The starting design is a 125-residue nanobody modelled against a Knr4/Smi1-like domain-containing protein from an unclassified Xanthomonas. Nothing here has been assayed: every structure and every effect on binding is a computed prediction.

Target: MDIDLATVHPGLVDAWNFTRENYPKKVACDLEPLKKIEKDCDAAFPADYLAFMGKYGGLQMRFDDPRRLLVEYSIAGNLTREACHLASIMSSKAVLEWYLRLSRPDEHYENIGARIPAKTVPIGVTEAGGEYYLIDLSDRSHGTIWRMAPENHGTWCSEGNAFLGLAAGSFTKLLTKLVTEDDLAAGKMRER

Starting binder: QVQLVESGGGSVQAGGSLRLSCAASGSTSSIFEMGWFRQAPGKEREGVAALFVKKGTTYYANSVKGRFTVSLDNAKNTVYLQMNSLKPEDTALYYCAARLEDSDDLGGFLFFDYWGQGTQVTVSA

Co-folded model of the target and the binder:
């Protein structure tokens, strides 16, 4: 599969050029860390995500040009939609490091297993940290992008996080949904 | 390995000016980017201004563009934040931060590897 950022979301091309110029190791297109994750959790990454990582390596949004997308939460049967920041698509090296940290029980907190659902992988983060965008590798929801809610909205749990928000149906859709602050002010948010 | 010490905070009337300084010491040769962040009570920490050490390129949050200027004195390993036309909304604890070259990409989702303790800026109406 080939992916072209200029076709998927022309407005992200400048963000990627900025990333390449200023964070060169973030765009190092090394897929080996992702293969280690596939082996560890016995599941495959979606083809569109692998194509992006093999071609672009990562993406850093500037805090003077932030990007948001509409995320849908289902809490007690009620749908809530929020415009949430995405600051970075992490390099494969960072993805592996955070996958290993979050997919294991946290020894400092009682009654908390792995901090992310089984067969999910943190691939994106917010500026403040501690909030992750997870790509789902499970057969049931393969390729779905979830947003794990802040610690104040959810629990650190291995399964069934009640504040797990639907960000996108695929990695490509995640990219196409990103809007600028100007677009948000103009009401140009995309629902899917 | 890198220590950052902020200074120059204080109280000022709206419309006034302050200059913050951040002295870097330790293993400073690997610093790739330096910046200023701020946190008001009850709010998340937010980016204010940053500078890429080699290129000299600067960038600013939209709320401070035209009022704040970040600059670097390489000889002193010191970054400055000149804050003009201050508003009560600028009241916050201001932090200096430094990001090393990509060997520390493992901390990348927090942006910066080293942080100072902060210096208070209070702008009264």
């Amino acid at each position: 599969m080939d992916i072209d950022l200029a076709t998927v979301h022309p407005g992200l091309v400048d963000a990627w050029n900025f990333t390449r110029e200023n964070y060169p190791k973030k765009v190092a297109c090394d897929l080996e860390p992702l293969k280690k994750i596939e082996k560890d959790c016995d599941a495959a990454f979606p083809a569109d995500y692998l194509a992006f990582m093999g071609k672009y390596g990562g993406l850093q949004m500037r805090f003077d040009d932030p990007r948001r997308l509409l995320v849908e939460y289902s809490i007690a049967g009620n749908l809530t939609r929020e415009a949430c920041h995405l600051a970075s698509i992490m390099s494969s090296k960072a993805v592996l490091e955070w996958y290993l940290r979050l997919s294991r029980p946290d020894e400092h907190y009682e009654n908390i297993g792995a901090r992310i659902p089984a067969k999910t992988v943190p691939i994106g983060v917010t500026e403040a940290g501690g909030e992750y965008y997870l790509i789902d590798l499970s057969d049931r929801s393969h390729g779905t992008i979830w947003r794990m809610a802040p610690e104040n909205h959810g629990t650190w749990c291995s399964e069934g996080n009640a504040f797990l928000g639907l960000a996108a149906g695929s990695f490509t859709k995640l990219l196409t949904k990103l809007v600028t602050e100007d677009d948000l002010a103009a009401g140009k948010m995309r629902e899917r | 390995q890198v220590q950052l010490v902020e200074s120059g905070g204080g109280s000022v009337q709206a419309g006034g000016s302050l200059r913050l300084s951040c002295a870097a010491s330790g293993s400073t040769s690997s610093i790739f980017e330096m910046g200023w962040f701020r946190q008001a009570p009850g709010k998340e920490r937010e980016g204010v201004a940053a500078l890429f050490v080699k290129k000299g390129t600067t960038y600013y949050a939209n709320s401070v563009k035209g009022r704040f200027t970040v600059s670097l004195d390489n000889a002193k390993n010191t970054v400055y934040l000149q804050m003009n036309s201050l508003k009560p909304e600028d009241t916050a604890l201001y932090y200096c931060a430094a990001r090393l070259e990509d060997s520390d990409d493992l901390g990348g989702f927090l942006f910066f590897d080293y942080w100072g303790q902060g210096t208070q800026v209070t702008v009264s109406a």

Numbering runs sequentially along each chain, not by an antibody scheme. The binder's CDR1 and CDR2 loops lie against target Phe18, Asn22, Tyr23 and the Arg62–Asp64 loop, while CDR3 reaches target Lys25, Lys26, Ser91 and Trp98. Every swap is in the binder, and each variant is compared with the parent sequence, the best design so far.

Problem: If Ser103→Asp and Asp105→Met were adopted, would the model find them worth keeping?

Solution: No, predicted binding declines, and the parent stays. Binder Ser103 only grazes target Lys25, but Asp105 forms a salt bridge with target Lys26 and a hydrogen bond to Ser91. Methionine cannot replace that charge, which may be why the variant finds no reliable pose.

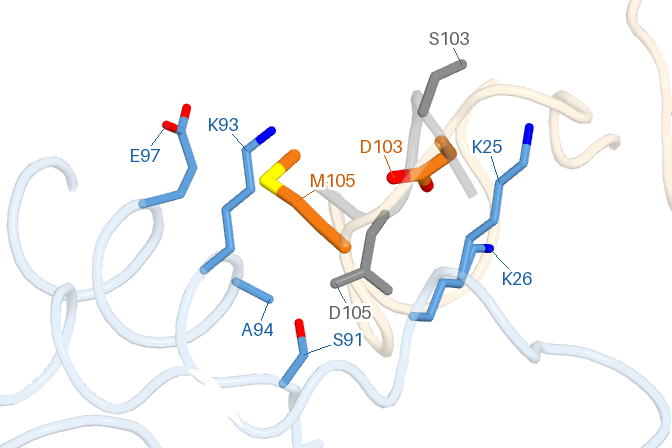
Asp105→Met and Ser103→Asp near target Lys25, Lys26 and Ser91, with old side chains gray, new ones orange and target residues blue. In every panel, a dashed line is a polar contact in that particular model; some don't hold up in repeat predictions, and the text doesn't count them.

Problem: Does Tyr59→Asp improve predicted binding?

Solution: Yes, and it is carried forward. In CDR2, the tyrosine rests against target Arg62, Phe63 and Asp64. Aspartate still touches the first two and adds hydrogen bonds to the backbone of Phe63 and Asp64, which apparently outweigh the nearby negative charge of Asp64. The binder's framework joins in, with Phe37 meeting target Phe63 and Asn62 bonding to the backbone of target Asp64.

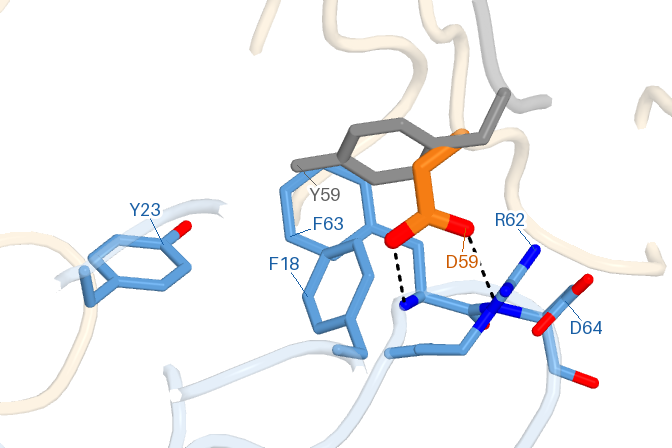
Tyr59→Asp beside target Arg62, Phe63 and Asp64.

Problem: Do Phe32→Trp and Leu110→Asp do anything to modelled binding?

Solution: Yes, they are predicted to strengthen it, and both stay. In CDR1, phenylalanine merely leans on target Asn22, whereas tryptophan, with its ring NH, hydrogen-bonds to that residue's backbone. In CDR3, position 110 gives up most of its contact with target Trp98. The new bond is a plausible cause, but neither swap is tested alone.

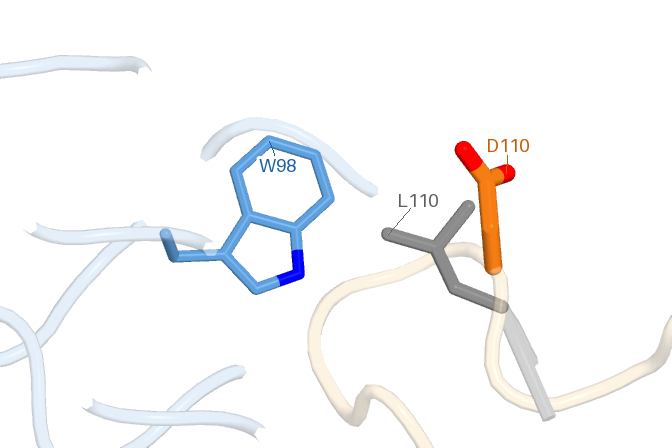
Leu110→Asp beside target Trp98.

Problem: The variant with Arg99→Lys, Leu106→Tyr and Phe109→Trp is predicted to bind about as well as the parent sequence. True or false?

Solution: False; it is predicted to bind better and becomes the parent. The pose shifts around these CDR3 swaps. Binder position 99 trades a hydrogen bond to the backbone of target Asn22 for one to Tyr23. Position 106 exchanges a backbone bond to target Trp98 for packing against Glu97. Position 109 leaves target Trp98 and Gly129 to lay its larger ring on Tyr23, Pro24 and Lys25.

Elsewhere, binder Asp110 gains a salt bridge with target Lys26, and binder Glu44 switches its bridge from target Arg147 to Arg68, escaping the like charge of Glu131. The gain may belong to this whole rearrangement.

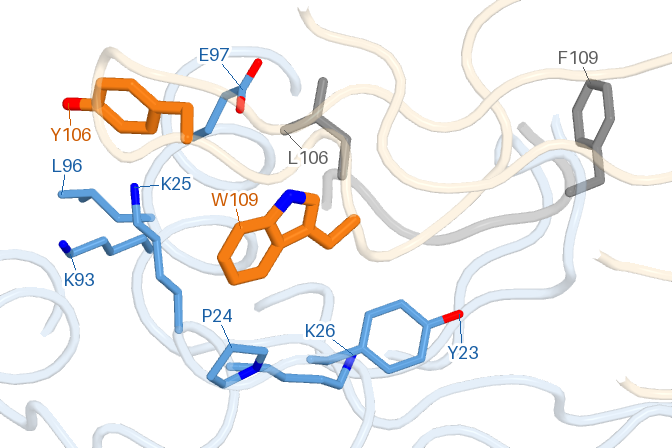
Phe109→Trp and Leu106→Tyr near target Tyr23, Pro24, Lys25 and Glu97, with the old binder laid onto the new pose.

Problem: Would you expect Glu101→Asp to leave the target more firmly bound?

Solution: No, the model has it less firmly bound, so the parent stands. Either acid only brushes target Lys25, but the pose moves, breaking the bonds from binder Lys99 to target Tyr23 and from binder Glu44 to target Arg68. The local contacts do not explain the shift.

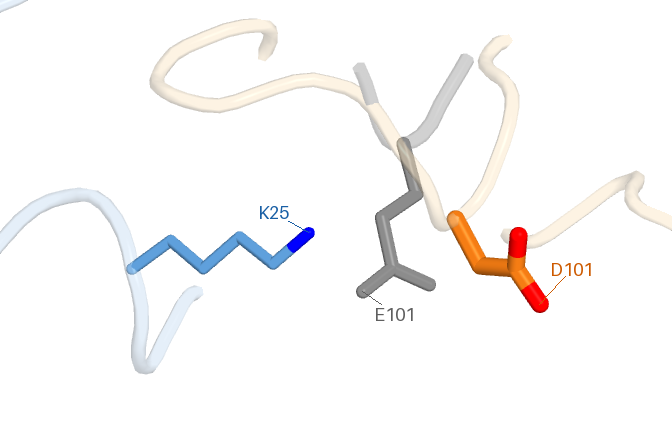
Glu101→Asp beside target Lys25.

Problem: Would Trp32→Ile, Asp59→Ile and Phe111→Leu be worth keeping, going by the prediction?

Solution: No, predicted binding declines sharply, and no dependable pose remains. Isoleucine side chains cannot make the hydrogen bonds that binder Trp32 and Asp59 offer the target backbone. Leucine also has less surface than binder Phe111, which covers target Trp98 and Glu127–Gly129. Any of these losses could contribute.

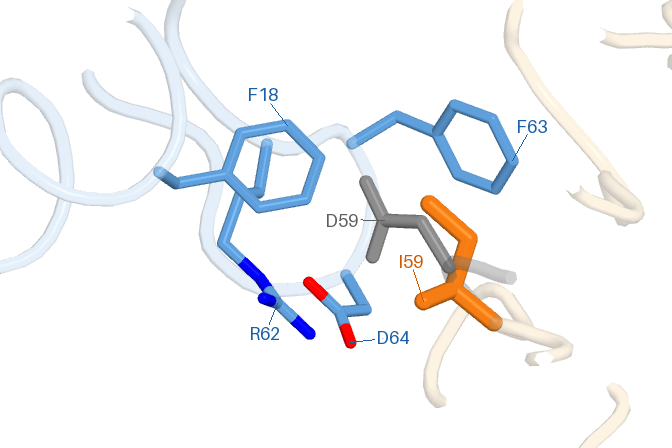
Asp59→Ile beside target Arg62, Phe63 and Asp64.

Problem: Do Thr57→Ile, Tyr106→Phe and Asp110→Ile improve computed binding?

Solution: No, they are predicted to make it far worse. In a shifted pose, binder position 57 loses its faint touch on target Asn22, and position 106 loosens from target Glu97. Binder Asp110 in the parent bridges to target Lys26 and hydrogen-bonds to Ser91 and its backbone; isoleucine only skims target Trp98 and Gly129. Losing that polar anchor is the likeliest cause, though it is not isolated.

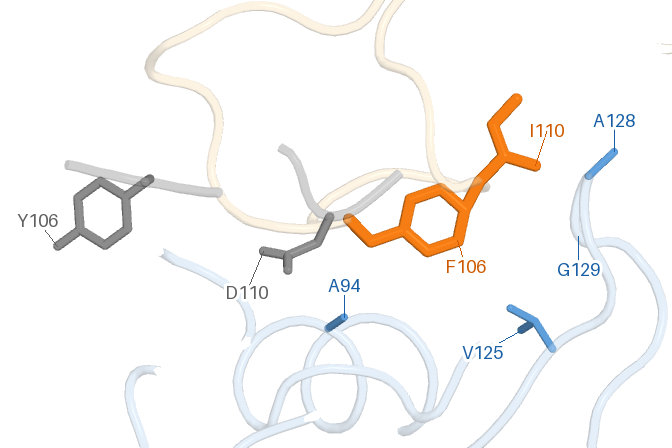
Asp110→Ile and Tyr106→Phe near target Ala94, Val125, Ala128 and Gly129, with the old binder laid onto the new pose.

Problem: Does Asp104→Asn have any predicted effect on binding?

Solution: Yes, it weakens modelled binding and is dropped. The aspartate has no lasting partner, while asparagine touches target Lys93. However, the pose shifts, and binder Glu44 loses target Arg68 and nears the like-charged Glu131. A new local contact may not pay for disruption elsewhere.

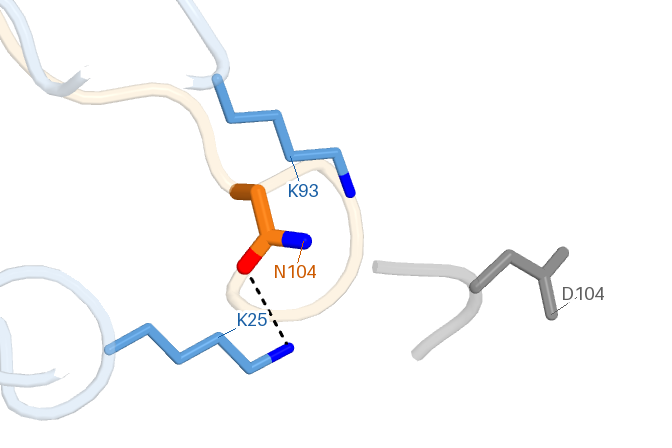
Asp104→Asn near target Lys25 and Lys93, with the old binder laid onto the new pose.

Problem: Trp32→Tyr, Asp59→Tyr and Phe111→Tyr together leave predicted binding about the same. True or false?

Solution: False; predicted binding is far worse, with no trustworthy pose. Tyrosine at binder position 59 presumably forfeits the bonds to the backbone of target Phe63 and Asp64. Yet the starting design docks with that tyrosine, so altered rings against target Asn22 and Trp98 may also matter.

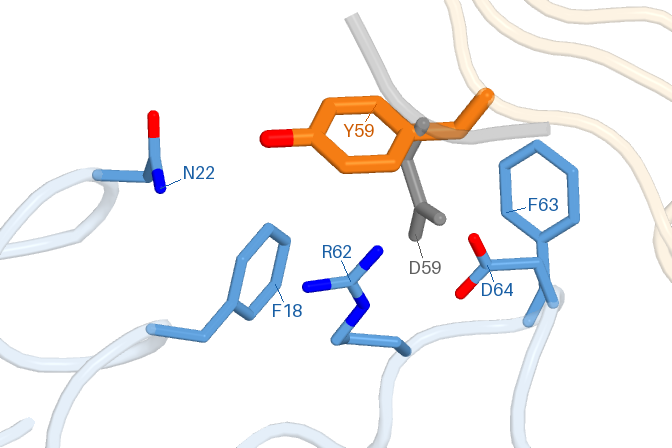
Asp59→Tyr beside target Arg62, Phe63 and Asp64.

Problem: Do Lys54→Gly and Glu101→Asp hold the target more firmly in the model?

Solution: No, the predicted hold is looser. Binder position 54 has no stable contact either way, and position 101 still only grazes target Lys25. As the pose shifts, binder Lys99 loses its bond to target Tyr23, and binder Trp109 lifts off target Tyr23 and Lys25, suggesting an indirect cost.

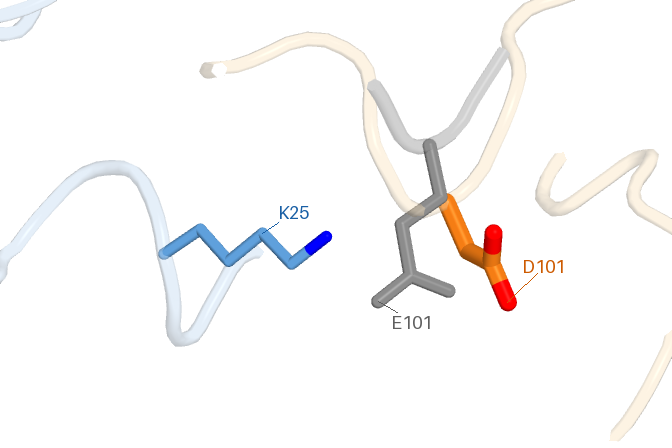
Glu101→Asp next to target Lys25.

Problem: If Trp32→Ser, Asp102→Tyr and Asp105→Trp were adopted, would the prediction justify keeping them?

Solution: No, computed binding declines. Binder position 105, idle in the parent, now reaches target Lys93, while position 102 remains marginal at target Lys25. Little serine at position 32 loses the bond to target Asn22, and binder Trp109 leaves target Tyr23. Those losses probably outweigh the added bulk.

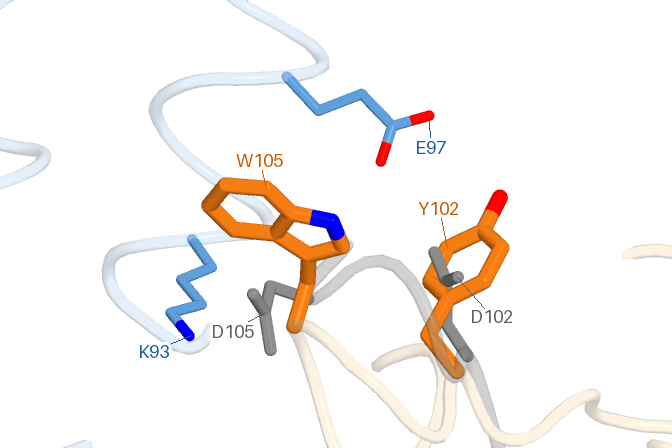
Asp105→Trp and Asp102→Tyr near target Lys93 and Glu97.

Problem: Does combining Glu101→Asp with Asp104→Asn improve predicted binding?

Solution: No, it is predicted to be worse, and the parent remains. Binder Asn104 settles against target Lys25, which position 101 still hardly reaches. The pose moves, and binder Lys99 and Glu44 again lose their bonds to target Tyr23 and Arg68, a plausible reason for the decline.

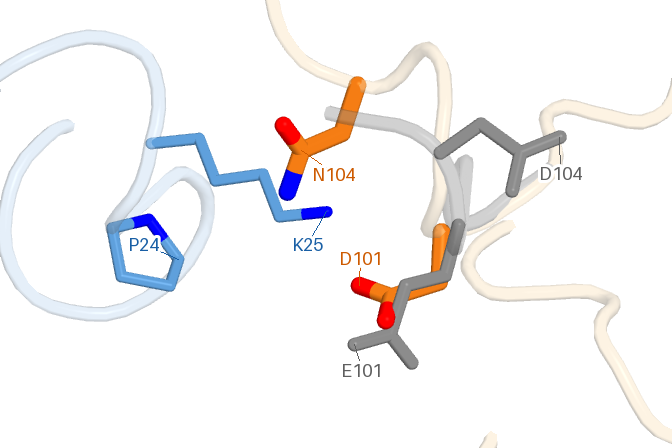
Asp104→Asn and Glu101→Asp near target Pro24 and Lys25, with the old binder laid onto the new pose.

Problem: Do Glu101→Asp, Ser103→Pro and Asp113→Asn change modelled binding at all?

Solution: Yes, they are predicted to strengthen it, and all are carried forward. Binder Asp101 now forms a salt bridge with target Lys25, and binder Tyr106 gains target Lys93. Positions 103 and 113 make no steady contact before or after. Since Asp101 loses on its own, its companions seem necessary here; perhaps proline stiffens CDR3 into a shape that presents the acid.

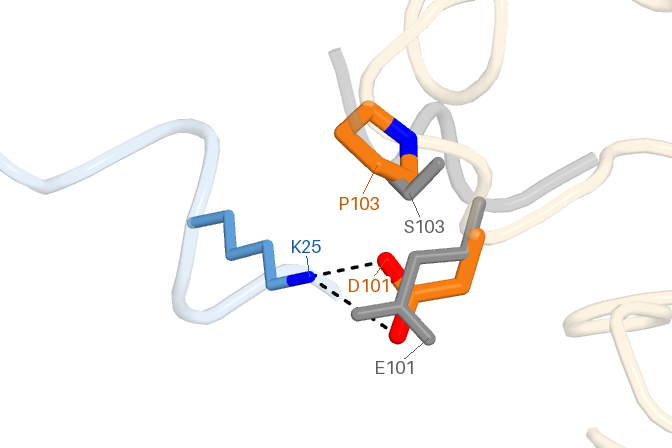
Glu101→Asp and Ser103→Pro near target Lys25.

Problem: The variant with Glu33→His, Phe52→Ser and Asp59→Gln matches the parent sequence in predicted binding. True or false?

Solution: False; it is predicted to bind far worse and has no settled pose. Binder Glu33 hydrogen-bonds to target Tyr23, and binder Phe52 covers target Phe18, Asn22 and Tyr23, a surface serine cannot fill. Glutamine may also be too long for the backbone bonds of binder Asp59. The blame cannot be divided.

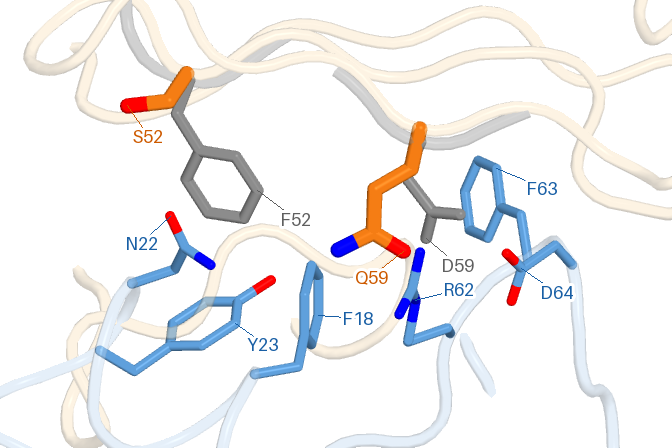
Asp59→Gln and Phe52→Ser near target Phe18, Tyr23 and Phe63, with the variant laid onto the earlier design's pose.

Problem: Would Asp59→Trp, Asp101→Trp and Asp110→Leu be expected to tighten the hold on the target?

Solution: No, the predicted hold is far weaker, without a credible pose. The binder's aspartates engage the target's Phe63–Asp64 backbone, Lys25, and Lys26 with Ser91, respectively. Bulky, uncharged replacements probably cannot satisfy those polar partners.

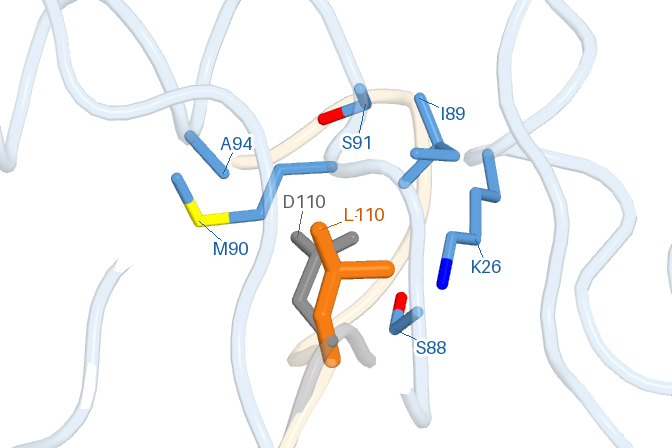
Asp110→Leu near target Lys26, Met90 and Ser91.

The best design is therefore the parent sequence that takes in Glu101→Asp, Ser103→Pro and Asp113→Asn, on top of Trp32, Asp59, Lys99, Tyr106, Trp109 and Asp110. It has a confidently modelled interface and is predicted to bind far better than the start.

Final binder: QVQLVESGGGSVQAGGSLRLSCAASGSTSSIWEMGWFRQAPGKEREGVAALFVKKGTTDYANSVKGRFTVSLDNAKNTVYLQMNSLKPEDTALYYCAAKLDDPDDYGGWDFFNYWGQGTQVTVSA

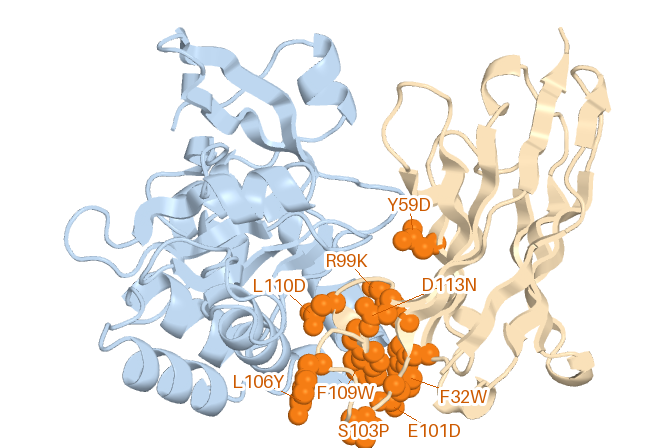
The whole final complex, target pale blue and binder pale orange, with side chains that differ from the start as orange spheres.

What does this target want? The predictions favor aromatic rings at binder positions 32, 52 and 109 around target Asn22 and Tyr23, with binder Glu33 and Lys99 hydrogen-bonding to that tyrosine. They also favor binder Phe111 across target Trp98 and Glu127–Gly129, and binder Tyr106 against target Lys93 and Glu97.

The polar sites appear to suit acids: binder Asp59 for the backbone of target Phe63 and Asp64, binder Asp110 for target Lys26 and Ser91, and binder Glu44 for target Arg68. Binder Asp101 pairs with target Lys25, but is favored only alongside Pro103 and Asn113.

Although most swaps come in groups, the predictions argue against making these aspartates hydrophobic, shrinking the rings, or altering CDR3 in ways that pull the binder off target Tyr23.